The binder covers a largely helical surface of Wag31, a cell wall synthesis protein from Mycobacteriales. One helix runs through the site, mixing charged and hydrophobic side chains, with neighbouring helical segments and loops along its edges.

Target sequence: MGLSADDVRAVTFSKPPFGARGYREDDVDDFLDRVEATLRGADRLTAAEVREITFRRPRFGHRGYDEREVDAFLDLVEKTLTR

Our starting binder is a 126-residue nanobody: QVQLVETGGGLVQPGGSLRLSCTASGFTFSQAMMNWVRQAPGKGLEWLSGISPRNGKTYYADSVKGRFTISRDNAKNTLYLQMNSLQPDDTAVYFCAKAHQVLLPSGLLAIDFDYWGQGTQVTVSS

Modelled complex:
């Protein structure tokens, strides 16, 4: 039904298409740590916070995580946290 | 019952514009990742654009970037595609599609389309 903490730990994201820049990996990873902790009962992220989170662009020379994949996964996270 | 109904297609001259609409029912539209896809005569399906329910983030295939604009109106359960600078090779049936994402055991996120409309024909011709 919904995502588990182990699901969040396991998720991987592709690099964006050639020539594109995605989301900064550190920012996504840090947020996903909070998601995992929330699903384990150690943090209190809400669905609204997941919906509103934004991420910086990658540092120079880095492509980051593909935006569409991250956003699609966060859609699943938001649904999981909605009751 | 999921239903997607596309409208707004028609005949337009090269360089012209059209705005497609897709009215949705049978699911929570505001929480769905929605997409536009087209199929030109004798060709396969081509993904064009998507819009995330999260913060309204938009995505475009290179072939339409700068010419097409996706948008949504959650109050009307309607998805839009504004198409500018149309050329003959944009001639196709245009479909509205709802995304379905599944996290695989490997950790890979699969994004697929589970519902489609019947499509609306766009013809760009002199």
């Amino acid at each position: 039904m919904g995502l588990s903490a182990d699901d969040v730990r396991a998720v991987t994201f592709s690099k964006p298409p050639f020539g594109a820049r995605g989301y900064r990996e550190d920012d996504v990873d840090d947020f996903l740590d909070r998601v995992e902790a929330t699903l384990r009962g150690a943090d209190r992220l809400t669905a609204a916070e997941v919906r509103e989170i934004t991420f910086r662009r990658p540092r120079f020379g880095h492509r980051g995580y593909d935006e569409r994949e991250v956003d699609a996964f966060l859609d699943l996270v938001e649904k999981t946290l909605t009751r | 019952q999921v239903q997607l109904v596309e409208t707004g297609g028609g005949l337009v001259q090269p360089g012209g514009s059209l705005r497609l609409s897709c009215t949705a029912s049978g699911f929570t539209f505001s929480q769905a990742m929605m997409n536009w896809v087209r199929q030109a005569p004798g060709k396969g399906l081509e993904w064009l654009s998507g819009i995330s329910p999260r913060n309204g983030k938009t995505y475009y295939a290179d072939s339409v970037k700068g010419r097409f604009t996706i948008s949504r109106d959650n109050a009307k359960n309607t998805l839009y595609l504004q198409m500018n600078s149309l050329q003959p090779d944009d001639t196709a049936v245009y479909f509205c599609a709802k995304a379905h994402q599944v996290l695989l055991p490997s950790g890979l996120l699969a994004i697929d389309f589970d519902y489609w409309g019947q499509g609306t024909q766009v013809t760009v011709s002199s």

Every structure and binding effect here comes from computation, not from measurement. Residues are numbered sequentially along each chain, without an antibody numbering scheme. Each mutant is built from the baseline, meaning the best design so far.

## Mutant 1: I111E

Problem: Ile111, in the binder's CDR3 loop, rests against target Ala72. Does I111E give better predicted affinity than the starting design has?

Solution: No, poorer affinity. The mutant has no reliably modelled pose. Glutamate probably suffers from bringing a charge to a nonpolar contact on an already acidic helix.

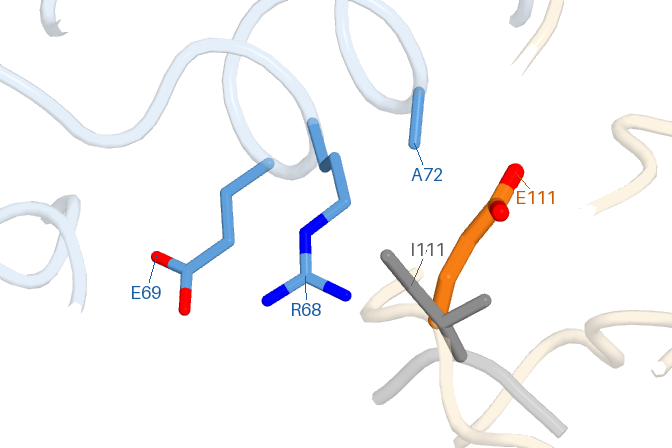
I111E, with the old side chain in gray, the new one in orange, and target Arg68, Glu69 and Ala72 in blue. Dashes in these pictures mark polar contacts in a single prediction; only those that persist from model to model count as bonds in the text.

## Mutant 2: L103D

Problem: Leu103 in CDR3 lies against target Asp7, Val11 and Phe73. Would swapping the baseline for L103D be expected to improve our hit?

Solution: No, a setback. No convincing complex emerges. Aspartate would plausibly give up hydrophobic packing and repel target Asp7.

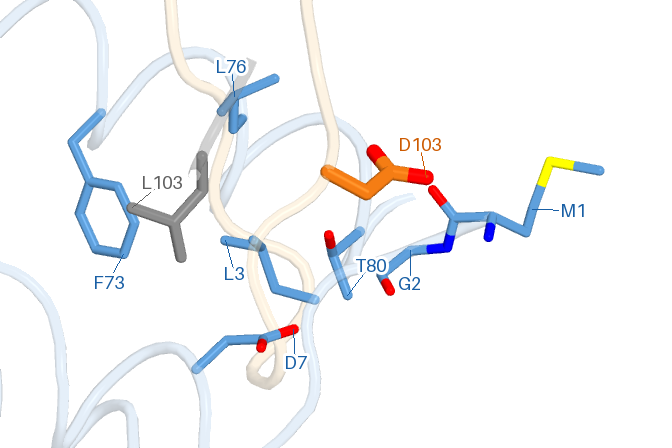
L103D overlaid on the baseline pose, near target Leu3, Asp7 and Phe73.

## Mutant 3: R54F

Problem: Arg54 in CDR2 touches target Arg51 and Leu74, hydrogen-bonds to the Ile53 backbone and forms a salt bridge with Asp71. Is R54F predicted to be better, worse or tied?

Solution: Far better, and it becomes the baseline. Phe54 nestles among target Val50, Arg51, Asp71, Leu74, Asp75 and Glu78, its backbone bonding to Arg51. Binder Gln31 and Asn55 gain hydrogen bonds to target Lys79 and Asp71, respectively. Filling this space between helices apparently outweighs the lost salt bridge.

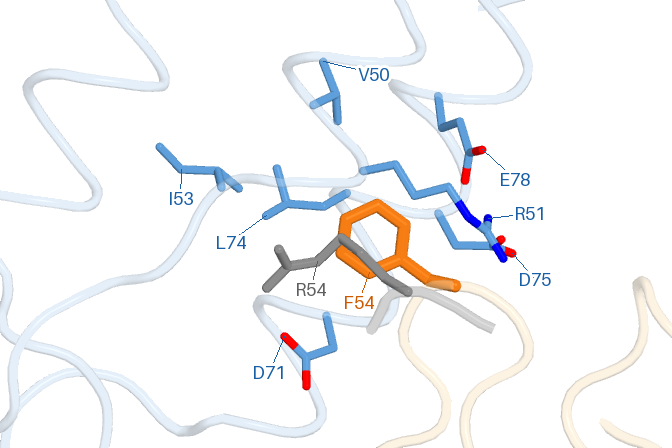
R54F among target Val50, Arg51, Asp71 and Leu74.

## Mutant 4: P53D

Problem: Pro53 in CDR2 only grazes target Arg51 and Asp75. Does P53D hurt or help predicted binding?

Solution: It hurts badly. The new aspartate forms a salt bridge with target Lys79 and a backbone hydrogen bond to Arg51, but sits close to Asp75. That repulsion, perhaps with the loss of proline's rigidity, seems to cost more than the new bonds supply.

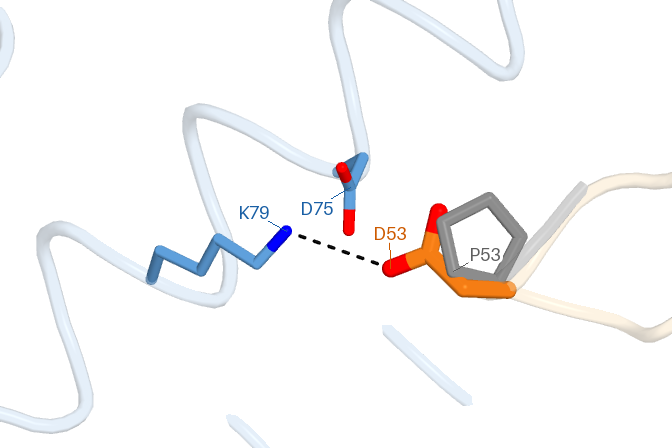
P53D beside target Asp75 and Lys79.

## Mutant 5: Q101K

Problem: Gln101 in CDR3 contacts target Ala72 and Leu76, and hydrogen-bonds to Asp75 and the Ala72 backbone. Does Q101K give better computed affinity than the baseline has?

Solution: No, much poorer affinity. The binder cannot be placed with confidence. Although lysine complements the helix's negative charge, it probably cannot reproduce the amide's hydrogen-bond geometry.

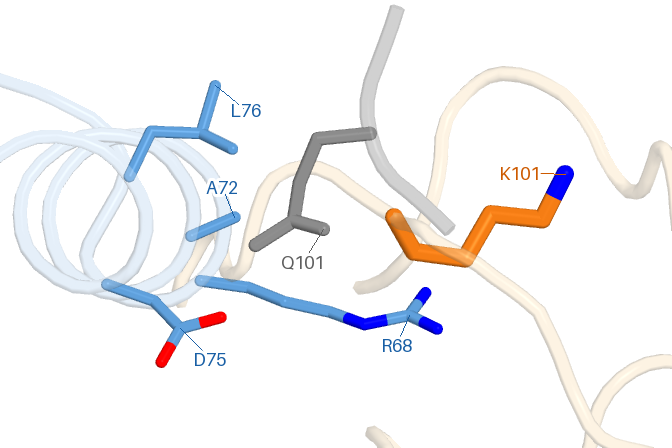
Q101K overlaid on the baseline pose, near target Ala72, Asp75 and Leu76.

## Mutant 6: N55Q

Problem: Asn55 in CDR2 hydrogen-bonds to target Asp71. Would moving to N55Q be predicted to improve our hit?

Solution: Yes, an improvement, and N55Q joins R54F in the baseline. Gln55 touches target Arg51 and bonds to the backbones of Arg51 and Ile53, although binder Phe54 loses its contacts with target Arg51 and Glu78. The extra methylene likely lets the amide reach that backbone.

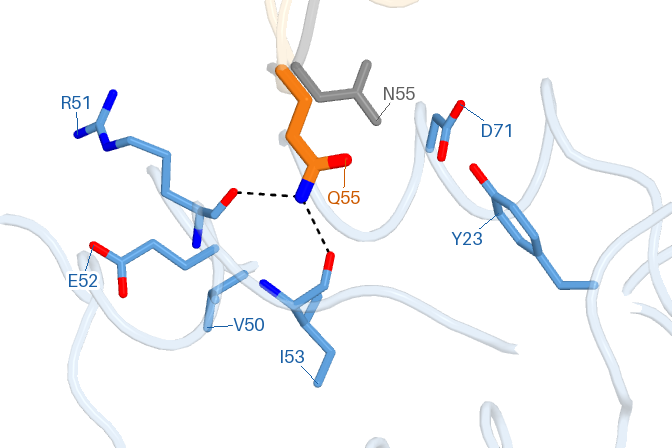
N55Q near target Arg51, Ile53 and Asp71.

## Mutant 7: F54K and F113L

Problem: Phe54 in CDR2 now sits against target Val50, Asp71, Leu74 and Asp75, while Phe113 in CDR3 makes no consistent target contact. Should we expect F54K with F113L to be better, worse or tied?

Solution: Far worse. No dependable pose is found. Losing the ring at position 54 is the likelier cause, but the two mutations are not tested separately.

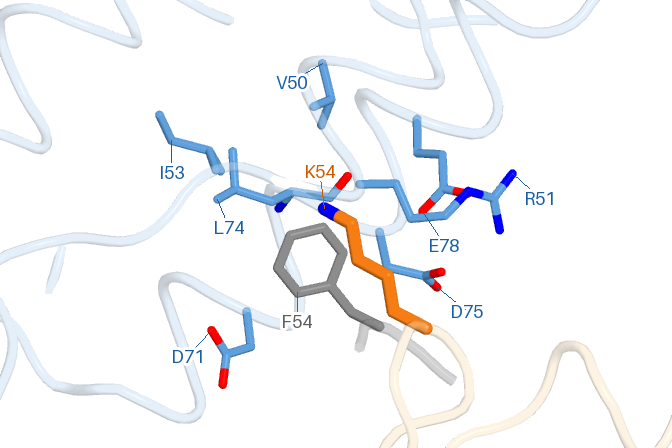
F54K overlaid on the baseline pose, among target Val50, Asp71, Leu74 and Asp75.

## Mutant 8: G107R

Problem: Gly107 in CDR3 shares a backbone-to-backbone hydrogen bond with target Thr12. Does G107R hurt or help modelled binding?

Solution: It hurts greatly. The binder's placement becomes uncertain, perhaps because arginine crowds a spot where two backbones must come close.

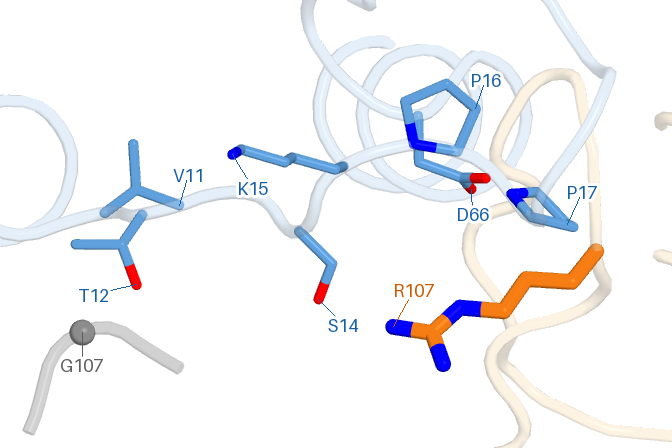
G107R overlaid on the baseline pose, near target Val11, Thr12 and Ser14.

## Mutant 9: S52I and L108V

Problem: Ser52 in CDR2 has no lasting target contact, and Leu108 in CDR3 just brushes target Thr12. Do S52I and L108V together give better predicted affinity?

Solution: Yes, better affinity, and both enter the baseline. Ile52 leans on target Asp71, while Val108 still only brushes Thr12. Binder Pro53 and Phe54 gain contacts with target Asp75, and binder Lys57 forms a salt bridge with target Asp71, though binder Met33, Gln55 and Leu103 lose some packing. A snugger CDR2 may explain the gain, but neither mutation can be credited alone.

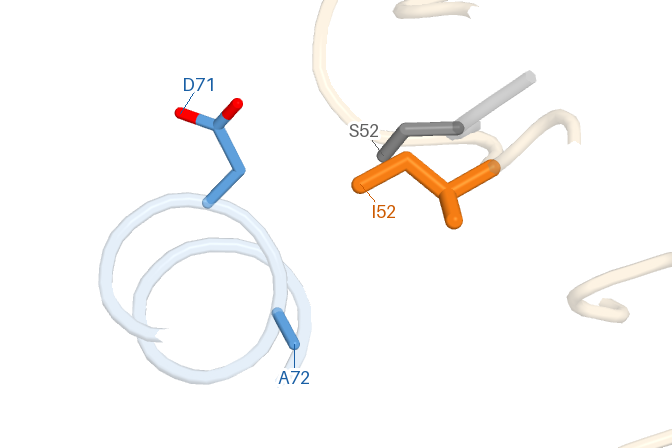
S52I beside target Asp71 and Ala72.

## Mutant 10: G107A

Problem: Binder Gly107 retains its backbone bond to target Thr12. Would trading the baseline for G107A be expected to improve our hit?

Solution: No, a large setback. Even an added methyl group leaves no trustworthy pose. The loop may need either glycine's tiny size or the backbone angles it allows.

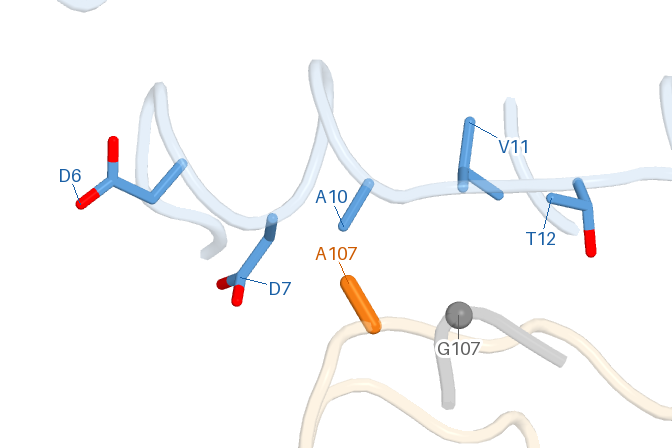
G107A near target Ala10, Val11 and Thr12.

## Mutant 11: Q55G

Problem: Gln55 in CDR2 bonds to the target backbone at Arg51 and Ile53. Which prediction fits Q55G: better, worse or tie?

Solution: Worse, by a wide margin. Gly55 holds no stable contact, and binder Tyr60 loses a backbone hydrogen bond to target Arg68. Removing the amide probably releases an anchor and loosens the loop.

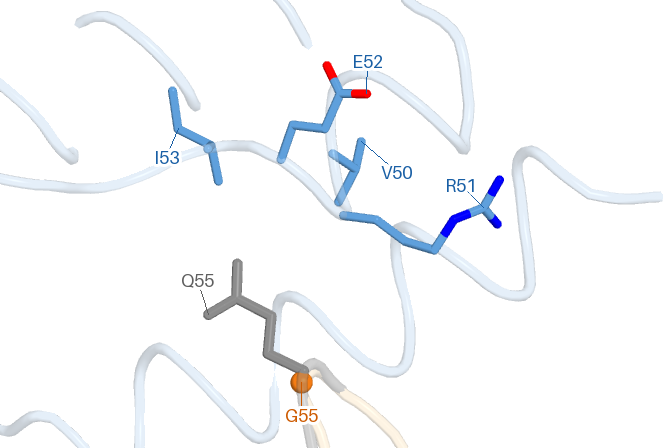
Q55G beside target Arg51, Glu52 and Ile53.

## Mutant 12: Y59L and L103I

Problem: Tyr59 in CDR2 lies against target Arg68 and Asp71, hydrogen-bonding to the latter. Leu103 in CDR3 touches target Asp7 and Val11. Does Y59L with L103I hurt or help predicted binding?

Solution: It hurts. Leu59 keeps only target Arg68, and Ile103 shifts to target Phe73. Binder Trp47 loses its Arg68 contact, while binder Ile52 and Leu109 gain packing. The missing hydroxyl, the altered branching or both could be responsible.

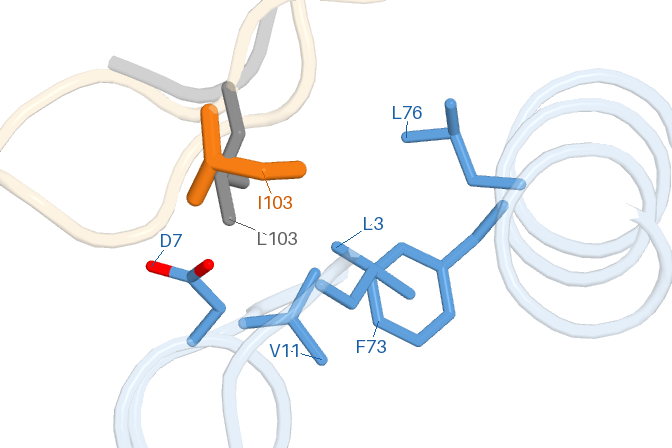
L103I among target Asp7, Val11 and Phe73.

## Mutant 13: L103F

Problem: Again, binder Leu103 starts against target Asp7 and Val11. Does L103F give better modelled affinity than the baseline has?

Solution: No, far poorer affinity. Phe103 keeps both partners and adds target Leu3 and Phe73, while binder Tyr60 loses its bond to target Arg68. The local contacts do not explain the drop, though a bulky ring might displace the binder.

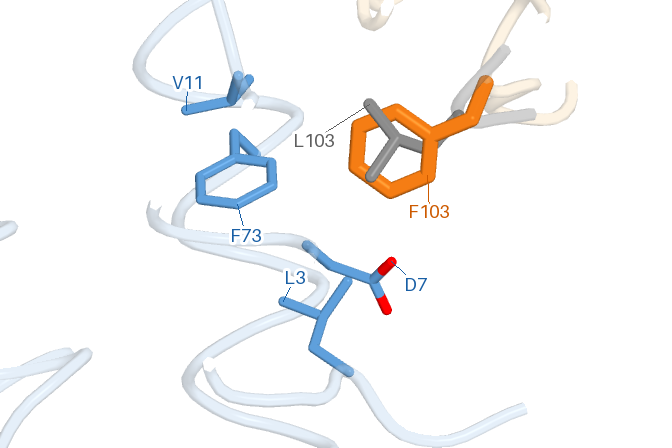
L103F among target Leu3, Asp7, Val11 and Phe73.

## Mutant 14: F54Y

Problem: Phe54 in CDR2 contacts target Val50, Asp71, Leu74 and Asp75, its backbone bonding to Asp75. Would switching to F54Y be predicted to improve our hit?

Solution: No, a setback. Tyr54 preserves those contacts and adds a hydrogen bond to the target's Val50 backbone. That bond may not repay the cost of stripping water from the hydroxyl.

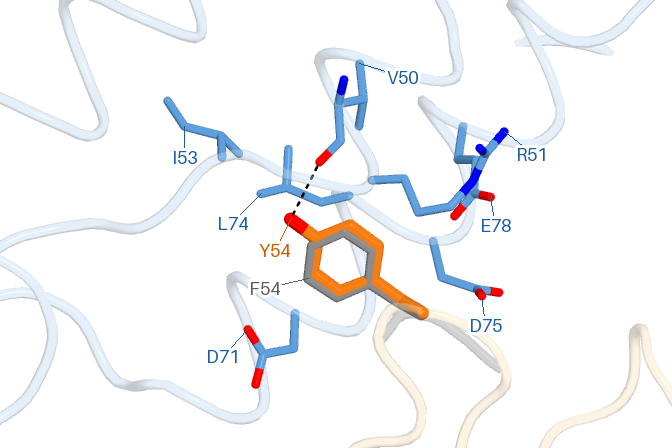
F54Y among target Val50, Asp71, Leu74 and Asp75.

## Mutant 15: Q55W

Problem: Binder Gln55 reaches the backbones of target Arg51 and Ile53. Is Q55W computed to be better, worse or tied?

Solution: Much worse. Trp55 presses against target Arg51, Ile53, Asp71 and Leu74, but hydrogen-bonds only to Arg51. Binder Asn35 and Ile52 gain contacts, while binder Phe54 and Tyr60 lose theirs with target Asp71 and Arg68, respectively. The indole seems to disturb its neighbours without fully replacing the amide's bonds.

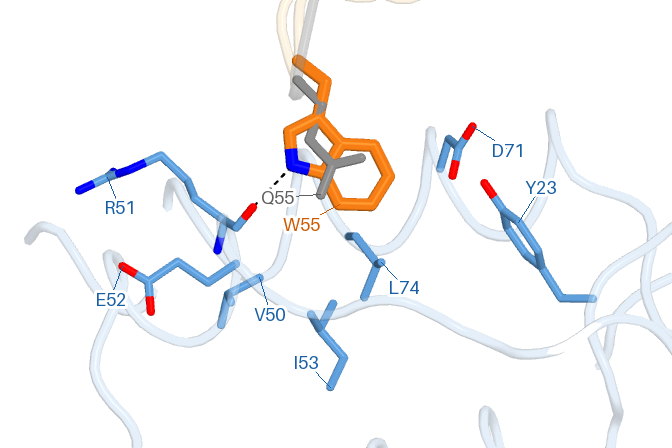
Q55W near target Arg51, Ile53, Asp71 and Leu74.

## Mutant 16: Q101Y and V108H

Problem: In CDR3, Gln101 bonds to target Ala72 and Asp75 and touches Leu76, while Val108 skims target Thr12. Does Q101Y with V108H hurt or help predicted binding?

Solution: It hurts. His108 gains a hydrogen bond to target Thr12, but Tyr101 retains only packing against target Ala72. Losing glutamine's bonds is a plausible cause, although the pair leaves each mutation's share unresolved.

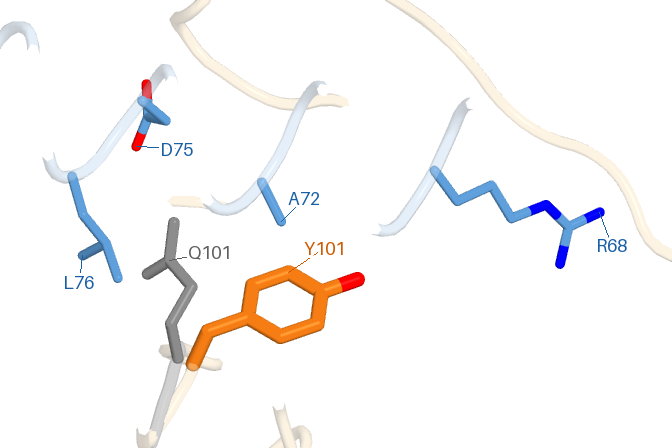
Q101Y beside target Ala72, Asp75 and Leu76.

## Mutant 17: G107H

Problem: Gly107 in CDR3 meets target Thr12 backbone to backbone. Does G107H give better predicted affinity?

Solution: No, much poorer affinity. As with arginine and alanine, no reliable complex is modelled. Such different replacements behaving alike suggest that having a side chain at all is the difficulty.

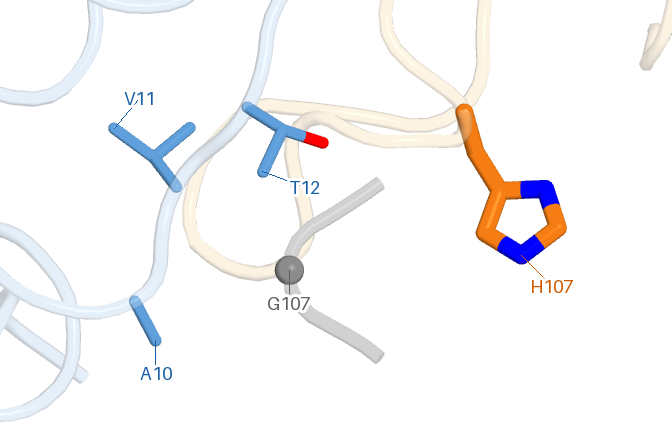
G107H overlaid on the baseline pose, near target Ala10, Val11 and Thr12.

## Mutant 18: F54V

Problem: Binder Phe54 fits between target Val50, Asp71, Leu74 and Asp75. Would replacing the baseline with F54V be expected to improve our hit?

Solution: No, a major setback. Val54 keeps target Leu74 and Asp75 but exchanges Val50 and Asp71 for Arg51 and Glu78. Binder Met33 and Ile52 gain packing, while the binder's Lys57 salt bridge and Tyr60 hydrogen bond disappear. Valine is hydrophobic, but probably too short to fill the ring's space.

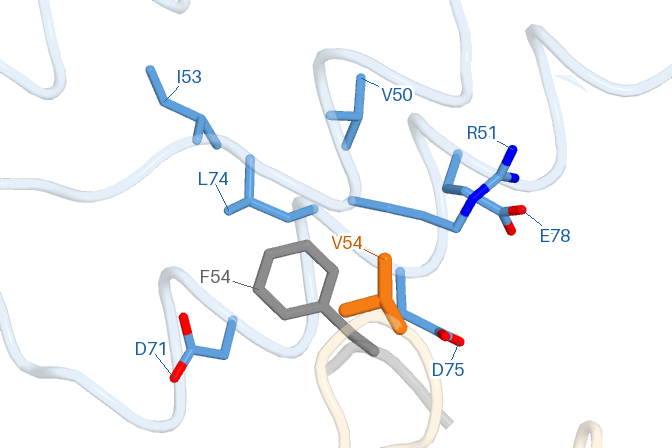
F54V among target Val50, Arg51, Leu74, Asp75 and Glu78.

## Mutant 19: Q101N

Problem: Gln101 in CDR3 rests on target Ala72 and Leu76, bonding to Asp75 and the Ala72 backbone. Is the prediction for Q101N better, worse or a tie?

Solution: Far worse. Asn101 keeps the packing but loses the hydrogen bonds. Binder Tyr60 also loses its bond, though binder Phe54 and Leu103 add contacts. One methylene shorter, the amide apparently cannot reach its partners.

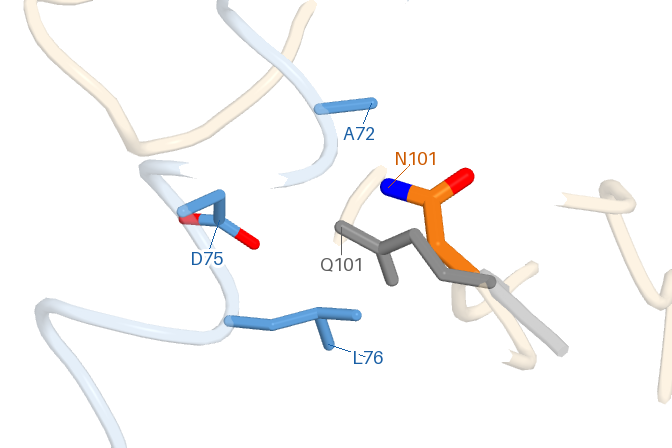
Q101N beside target Ala72, Asp75 and Leu76.

## What this target wants

The best design overall is mutant 9, which carries S52I, R54F, N55Q and L108V. It has a confidently modelled interface and is predicted to bind far better than the start.

Its sequence: QVQLVETGGGLVQPGGSLRLSCTASGFTFSQAMMNWVRQAPGKGLEWLSGIIPFQGKTYYADSVKGRFTISRDNAKNTLYLQMNSLQPDDTAVYFCAKAHQVLLPSGVLAIDFDYWGQGTQVTVSS

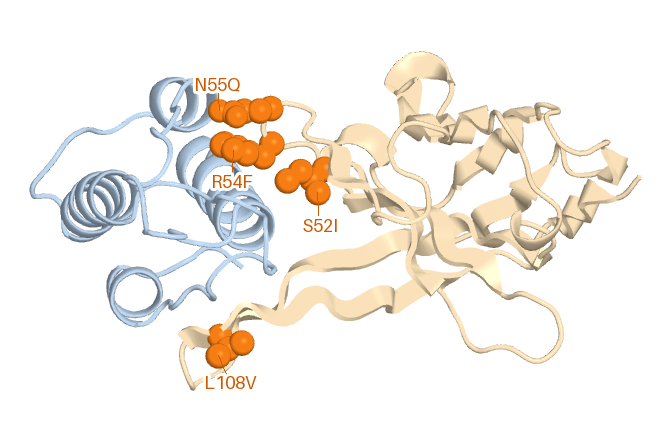
The final complex, with the target in pale blue, the binder in pale orange, and side chains that differ from the start as orange spheres.

The predictions favor a binder that grips the target helix from Arg68 to Lys79 with both CDR2 and CDR3. In CDR2, they prefer phenylalanine at position 54, against target Val50 and Leu74, over charged, smaller or hydroxyl-bearing alternatives. Glutamine does best at binder positions 55 and 101, apparently because its amide reaches the target backbone. Binder Ile52 and Tyr59 cover target Asp71, though the support for each comes only from paired mutations.

In CDR3, the predictions favor leucine at 103 against target Val11, isoleucine over glutamate at 111, and glycine at 107 beside target Thr12. They argue against acidic residues at binder positions 53, 103 and 111, yet positive charge at 54 or 101 is no shortcut to this acidic surface. They also discourage large rings at 55 and 103, where extra contacts come with weaker predicted binding.